Engineer: An aspartate on a loop of our target, the head decoration protein, meets both a tyrosine and an arginine of a 74-residue minibinder.

The target is: MAELITTTTGVHYDDLIGGTNVSVVTANVAVSGATLARGALLTVTDGTAAASAKGAAANAILAASVVAEDTVATVYVKGQFNRESVIVAEGDDINSHEAELRNVGIYLTSLKG

The starting binder is: SSEEEEFIKYLEKYFKRFFKENKKEYGSEFSYEFIERTMRNMIKIYNKKHGVDFDPEEVIEEVMEKLPEMIEEL

The two are predicted to dock like this:
């Protein structure tokens, strides 16, 4: 196995991050009383993040989980993210948010080719 | 100070949770540059909200010193 470790591309991306052609940009925002997983679709208003309600405008994706005691969250505000990995409210559709997310520099990609 | 020590402990707890959850999802190793940038942002927000002036370099140095051990204990 001459090149078992192929480092020419050098990149493993997780199921959330959809590519490296657009650099991710993070921010830290306030959060209160939330329990949310990495990849949750978020609405940040006046520097405070909450999970996006079904059909609500969205502008960020949660980078690391938060628990109720947290007062600050790390969120992605720009980058490429696989639509299959973004967590939305029950009954919501990530594709309905695509245009608004693109307007803020968040680009949905697909794990399917 | 005691408040600074409590904030440092909070950062350690935050990053321990972060590492546990994201260790496998990145597919590559964590970037120390990412972690340092995140801490600088969190320190800035905390200082502003609480009217304190914690030295970012001192806080980051202390947390980063403990990170390898925290990851190994997971």
């Amino acid at each position: 196995m001459a090149e078992l470790i192929t480092t020419t591309t050098g990149v493993h991306y997780d199921d959330l991050i959809g590519g490296t052609n657009v650099s991710v940009v993070t921010a830290n925002v306030a959060v209160s009383g939330a329990t949310l997983a990495r990849g949750a679709l978020l609405t940040v208003t006046d520097g405070t993040a909450a999970a996006s309600a079904k059909g609500a405008a969205a502008n960020a994706i949660l980078a690391a989980s938060v628990v109720a005691e947290d007062t600050v969250a790390t969120v992605y505000v720009k980058g490429q993210f696989n639509r299959e990995s973004v967590i939305v409210a029950e009954g919501d559709d990530i594709n309905s948010h695509e245009a608004e997310l693109r307007n803020v520099g968040i680009y949905l990609t697909s794990l399917k080719g | 100070s005691s408040e600074e020590e409590e904030f440092i402990k909070y950062l350690e707890k935050y990053f321990k949770r972060f590492f546990k959850e994201n260790k496998k999802e990145y597919g590559s190793e964590f970037s120390y540059e990412f972690i340092e940038r995140t801490m600088r942002n969190m320190i800035k927000i905390y200082n502003k909200k609480h009217g304190v002036d914690f030295d970012p370099e001192e806080v980051i140095e202390e947390v980063m010193e403990k990170l390898p051990e925290m990851i190994e204990e997971l």

Analyst: That is target D70, facing binder Y10 and R17. Every structure and binding effect here is computed, not measured.

Engineer: How does the K24L variant fare against the starting design?

Analyst: About equally, by prediction, so it is set aside. The loop lysine has no steady partner. Leucine reaches target H12 and Y13 as the pose shifts, without evident benefit.

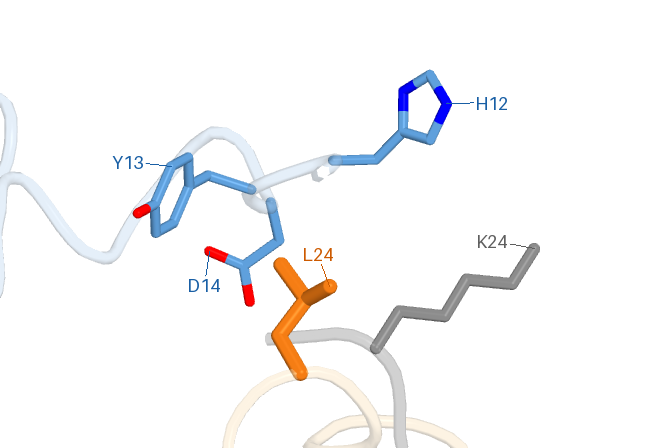
K24L near target H12, Y13 and D14, with the old side chain gray, the new orange and target residues blue. Only one of the repeated predictions is pictured each time, with dashes for its possible hydrogen bonds; the text goes by what most predictions agree on, which may be fewer bonds.

Engineer: Does R17W weaken or strengthen the grip?

Analyst: It weakens the predicted grip. Arginine on helix 1 forms a salt bridge with target D70, which neutral tryptophan cannot replace. That may be why no reliable pose emerges.

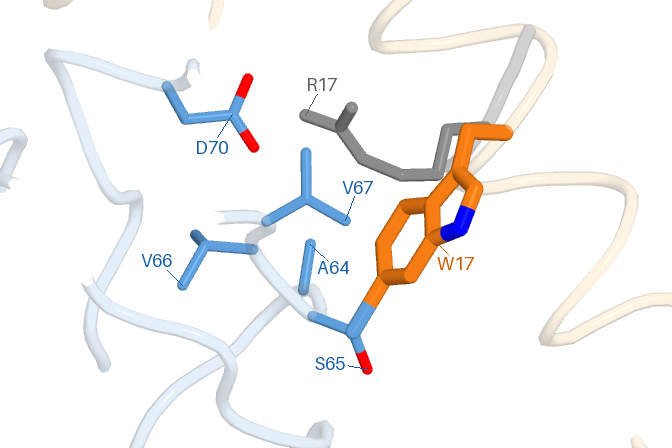
R17W beside target S65, V67 and D70.

Engineer: Is N22E with I45M expected to keep, gain or lose binding?

Analyst: To keep it, and neither is adopted. Loop position 22 loses its hydrogen bond to target R38, while methionine on helix 2 extends beyond target V72 to N28, V29 and A30. The effects may cancel.

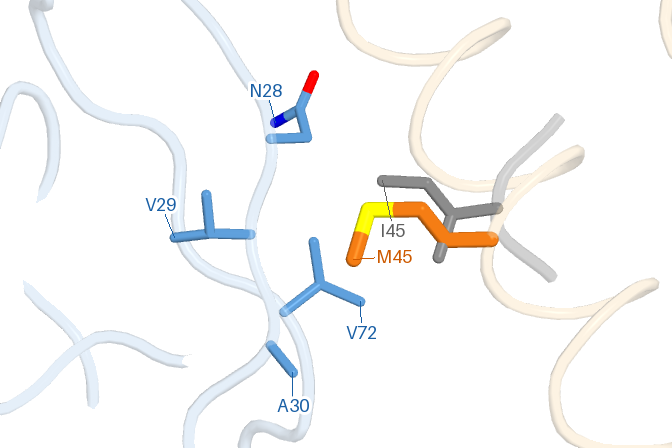
I45M with target N28, V29, A30 and V72.

Engineer: Weaker or stronger with R17K and N22F?

Analyst: Weaker, as modelled, with an uncertain pose. Lysine keeps the charge facing target D70 but has less reach, and phenylalanine cannot replace the hydrogen bond to target R38. Either could be responsible.

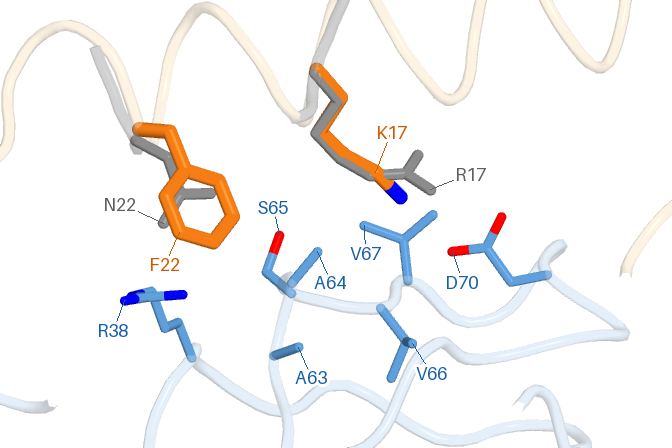
N22F and R17K on the earlier pose, near target R38 and D70.

Engineer: Would Y14H, E21I and R37Y make binding worse or better?

Analyst: Worse, by prediction, and the binder cannot be placed reliably. Originally Y14 hydrogen-bonds to target T74 and E21 to target S65, while R37 only grazes target T26, so the first two seem to have more to lose.

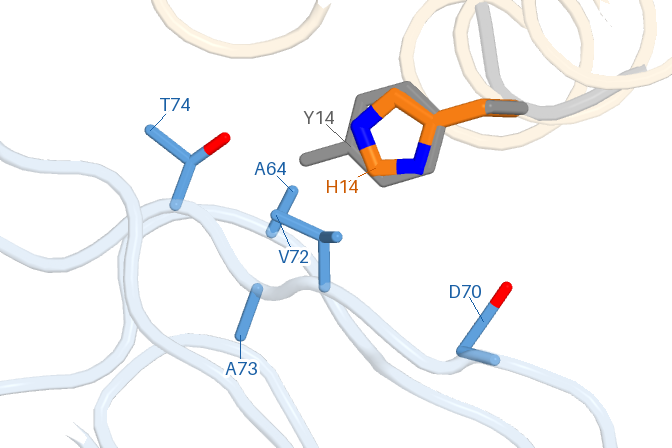
Y14H on the earlier pose, near target V72, A73 and T74.

Engineer: Should I expect E21I alone to boost binding?

Analyst: No, expect a decline. This helix 1 glutamate hydrogen-bonds to both the backbone and side chain of target S65. Isoleucine's side chain can do neither, which plausibly explains the unresolved pose.

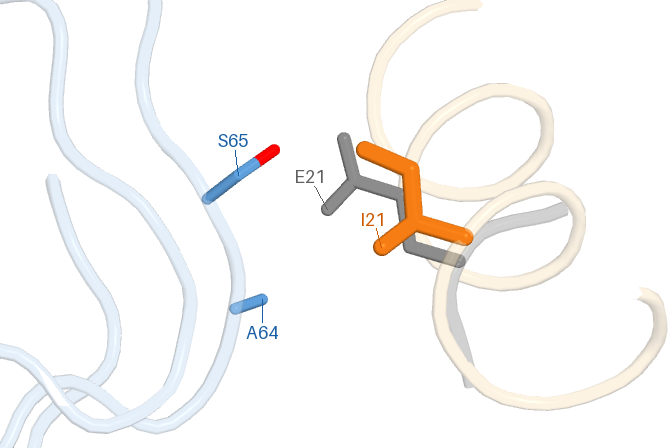
E21I on the earlier pose, beside target A64 and S65.

Engineer: How does F18L fare?

Analyst: Better in the predictions, and it becomes the working design. Phenylalanine on helix 1 rests against target A64, whereas leucine touches both A64 and T74. The smaller, branched side chain probably fits these short residues more closely.

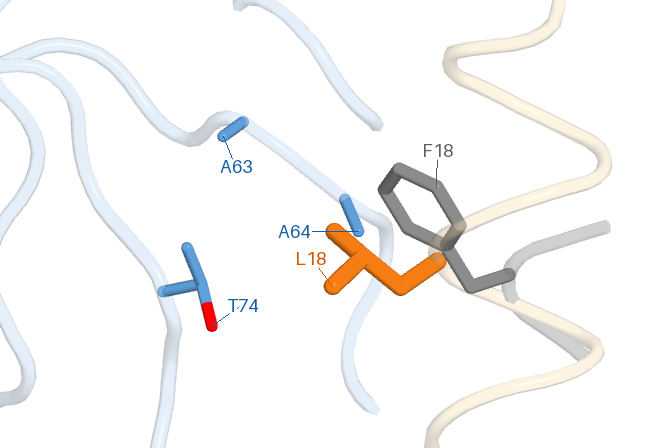
F18L with target A63, A64 and T74.

Engineer: Do Y10F, R17M and L18F weaken or strengthen the grip?

Analyst: They greatly weaken the computed grip, leaving no dependable pose. Y10 loses the hydroxyl that bonds to target D70, R17 loses the group that binds target D70 and the S65 backbone, and the leucine is reverted. Their shares cannot be separated.

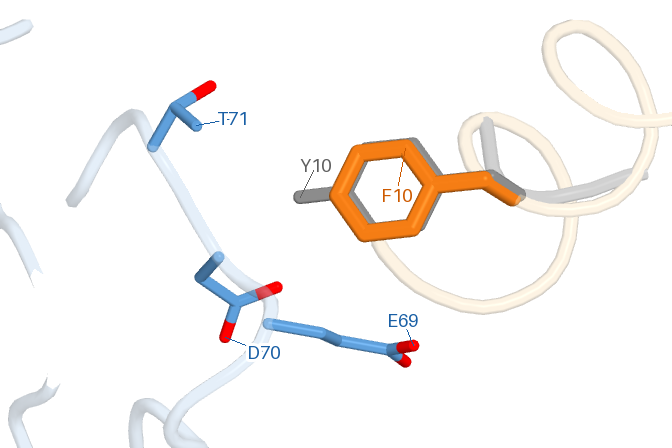
Y10F on the earlier pose, near target E69, D70 and T71.

Engineer: Is K49M expected to keep, gain or lose binding?

Analyst: To lose some. Methionine on helix 2 settles against target T71, which lysine only brushes, but the pose shifts and binder N22 loses its hydrogen bond to target Y76. In this setting, the distant loss may outweigh the local gain.

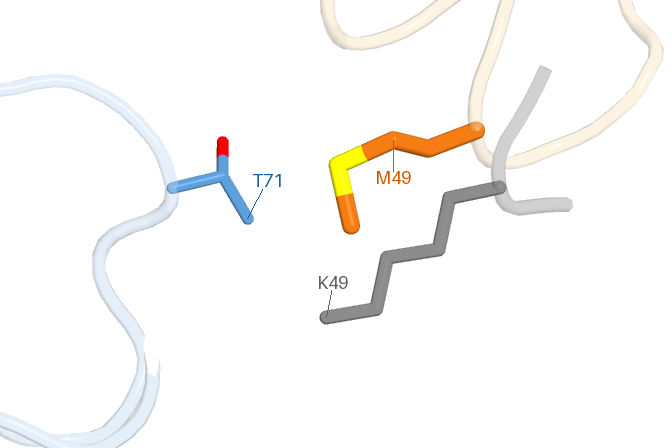
K49M beside target T71.

Engineer: Weaker or stronger with Y14F, N22E and E29F?

Analyst: Weaker, by prediction. F14 loses tyrosine's hydrogen bonds to target T74. E22 keeps the bond to target Y76 but drops those to R38 and the A63 backbone, and loop position 29 trades target V24 for I17. The pose shifts, and binder K13 loses its salt bridge to target E69. Lost polar contacts are a likely cause.

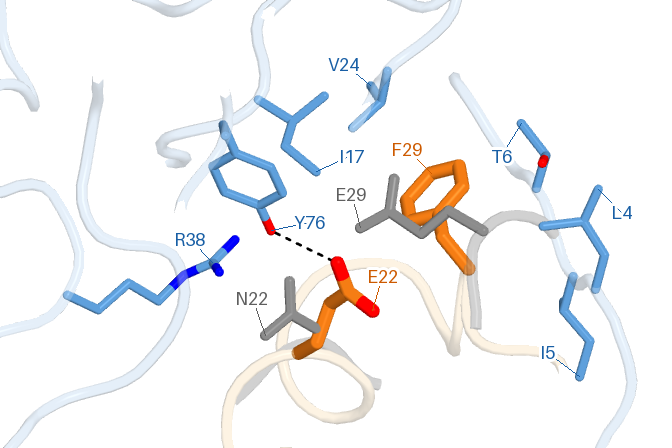
N22E and E29F with target I17, V24, R38 and Y76.

Engineer: Would N22Q, K24G and F34Q make binding worse or better?

Analyst: Worse, as modelled, with the pose in doubt. Glutamine may be too long for N22's hydrogen bonds, and F34Q removes a helix 2 ring lying against target T26 and T74. K24 only skims target D14, though glycine could loosen the loop.

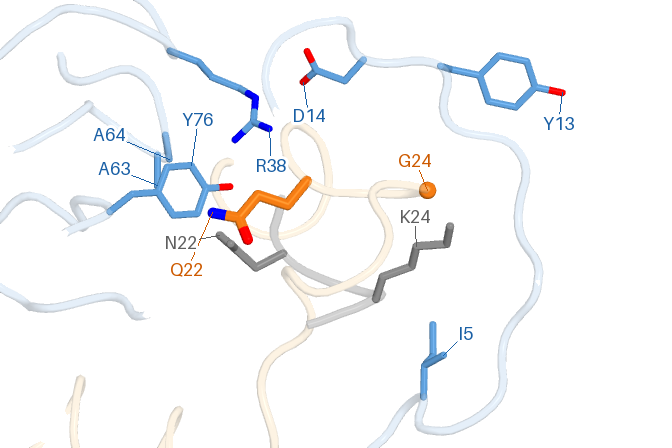
N22Q and K24G with target D14, R38, A63 and Y76.

Engineer: Should I expect a boost from R17L, L18V and E25Y?

Analyst: No, expect a steep decline, with no trustworthy pose. Leucine cannot bridge to target D70, and valine may fall short of target A64 and T74. Tyrosine removes an acid near target D14, but its own effect is hidden.

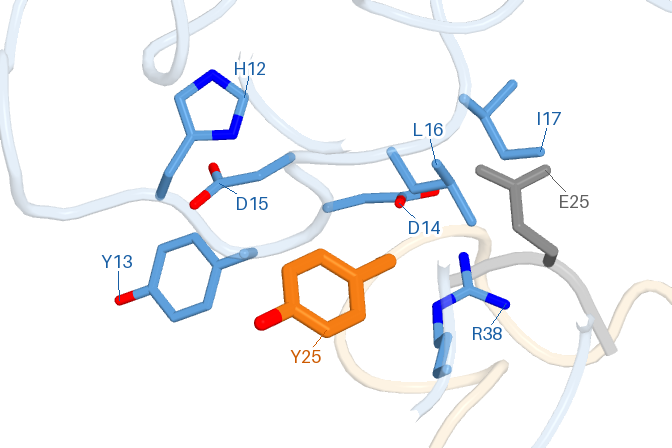
E25Y on the earlier pose, near target D14, I17 and R38.

Engineer: How does the variant with E25L, T38N and M42S fare?

Analyst: Better, by prediction, and all three join the working design. L25 stays against target I17 without putting a like charge beside D14. On helix 2, N38 keeps threonine's hydrogen bond to target N28 and adds T74, while S42 still touches target V72. The pose shifts, bringing binder Y10 and Y14 onto target V72, and Y14 onto A73 too, although K13 loses its salt bridge. No substitution can be credited alone.

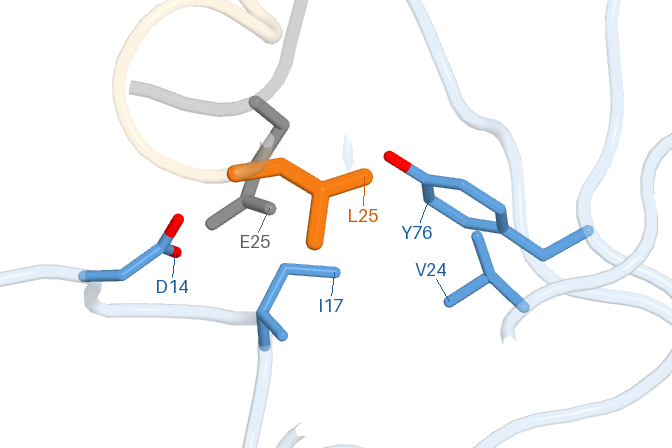
E25L with target D14, I17, V24 and Y76.

Engineer: Do Y10L and I45F weaken or strengthen the grip?

Analyst: They sharply weaken the predicted grip, and no clear pose remains. Leucine cannot hydrogen-bond to target D70, and phenylalanine may be too bulky where I45 nestles among target N28, V29, A30 and V72.

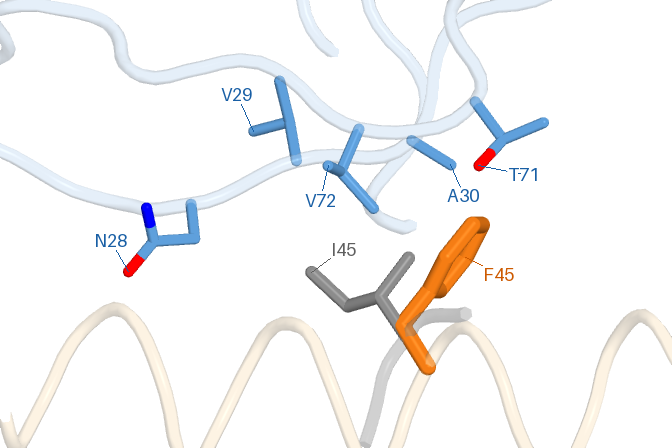
I45F on the earlier pose, near target N28, V29, A30 and V72.

Engineer: With L18N, N22Q and I45P, is binding likely to be kept, gained or lost?

Analyst: A loss is expected, and the binder sits differently. N18 hardly reaches target A64, Q22 has no steady partner, and P45 touches target T71 instead of isoleucine's patch. Proline may also distort helix 2.

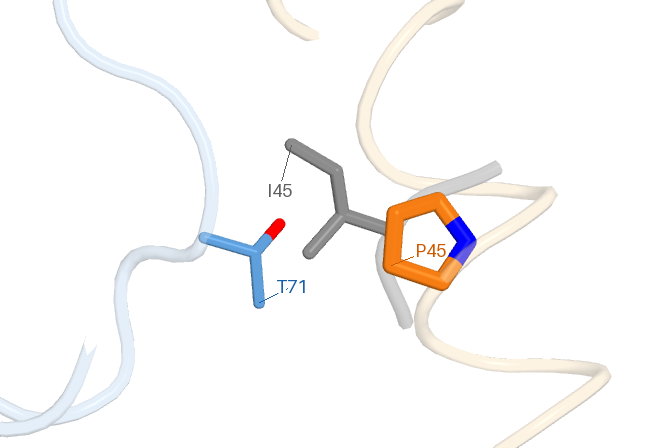
I45P beside target T71, with the old binder laid onto the new pose.

Engineer: Weaker or stronger with Y10K, Y14S and R17K?

Analyst: Far weaker, as computed, with no credible placement. Both rings covering target V72 disappear, and the groups bonding to target D70, T74 and S65 all change, probably stripping helix 1 of much of its hold.

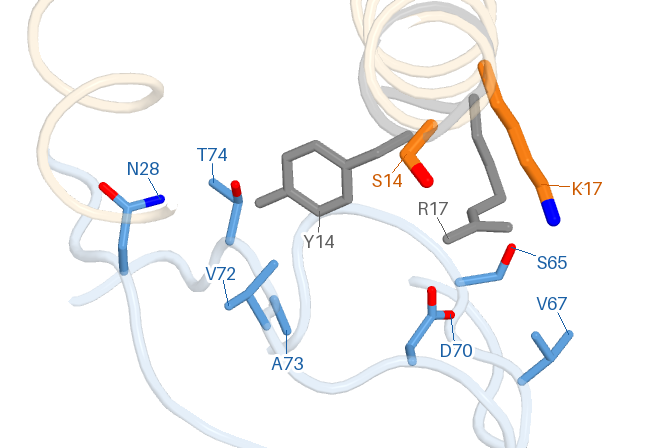
Y14S and R17K on the earlier pose, near target S65, D70, V72 and T74.

Engineer: Would K49M with H50K make binding worse or better?

Analyst: Better, by prediction, and both are kept. M49 gives up lysine's hydrogen bond to the target V31 backbone but lies against A30 and T71, while K50 retains histidine's contact with target T71. Binder Y10 gains a hydrogen bond to that threonine's backbone, binder Y46 leans on it, and S42 bonds to target N28. Since K49M alone fares worse in the earlier design, the difference may come from H50K or the intervening substitutions.

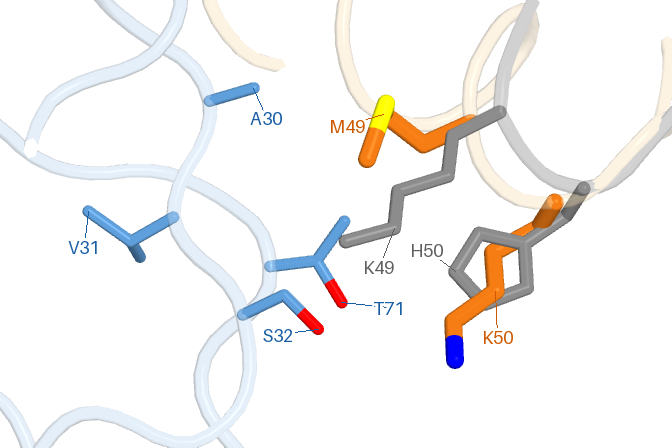
K49M and H50K with target A30, V31, S32 and T71.

Engineer: Should I expect Y10M and L25H to boost binding?

Analyst: No, expect a decline. M10 touches target D70 but loses tyrosine's hydrogen bonds and its contact with target V72, and position 25 moves from target Y76 to I17. As the pose shifts, binder Y14, S42 and K50 lose contacts with target V72, N28 and T71, respectively.

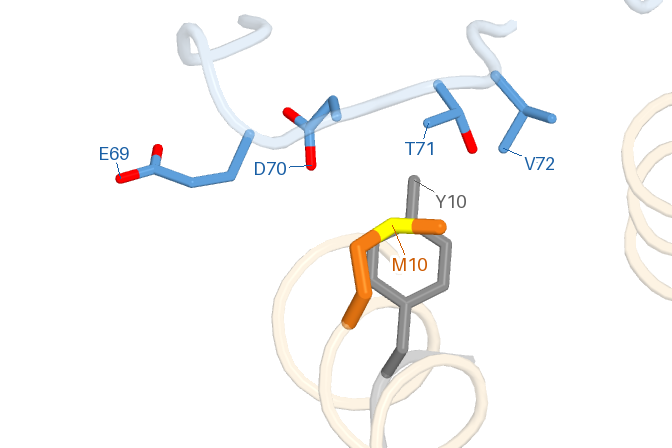
Y10M with target E69, D70, T71 and V72.

Engineer: Which design is best overall?

Analyst: The one carrying F18L, E25L, T38N, M42S, K49M and H50K. It is predicted to bind far better than the start, with a confidently modelled interface.

Its sequence is: SSEEEEFIKYLEKYFKRLFKENKKLYGSEFSYEFIERNMRNSIKIYNKMKGVDFDPEEVIEEVMEKLPEMIEEL

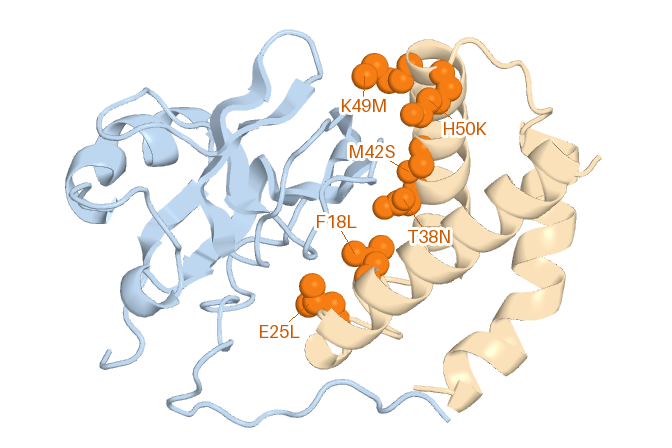
The final complex, with the target pale blue, the binder pale orange and the substituted side chains as orange spheres.

Engineer: What does this target want from a binder?

Analyst: The predictions favor hydrogen bonds surrounded by compact packing. On helix 1, that means tyrosines at 10 and 14 to cover target V72 and bond to D70 and T74, arginine at 17 for target D70, leucine at 18 against target A64 and T74, and glutamate at 21 for target S65. In the loop, they favor asparagine at 22 for target R38, A63 and Y76, and leucine at 25 rather than an acid near target D14. On helix 2, they favor a ring at 34 against target T26, small polar residues at 38, 41 and 42 around target N28, and aliphatic side chains at 45 and 49 near target A30.

They disfavor replacing the polar anchors with hydrophobic residues, and possibly a ring or proline at 45. Single substitutions support the choices at 17, 18 and 21, while the rest are inferred from combined changes and modelled contacts.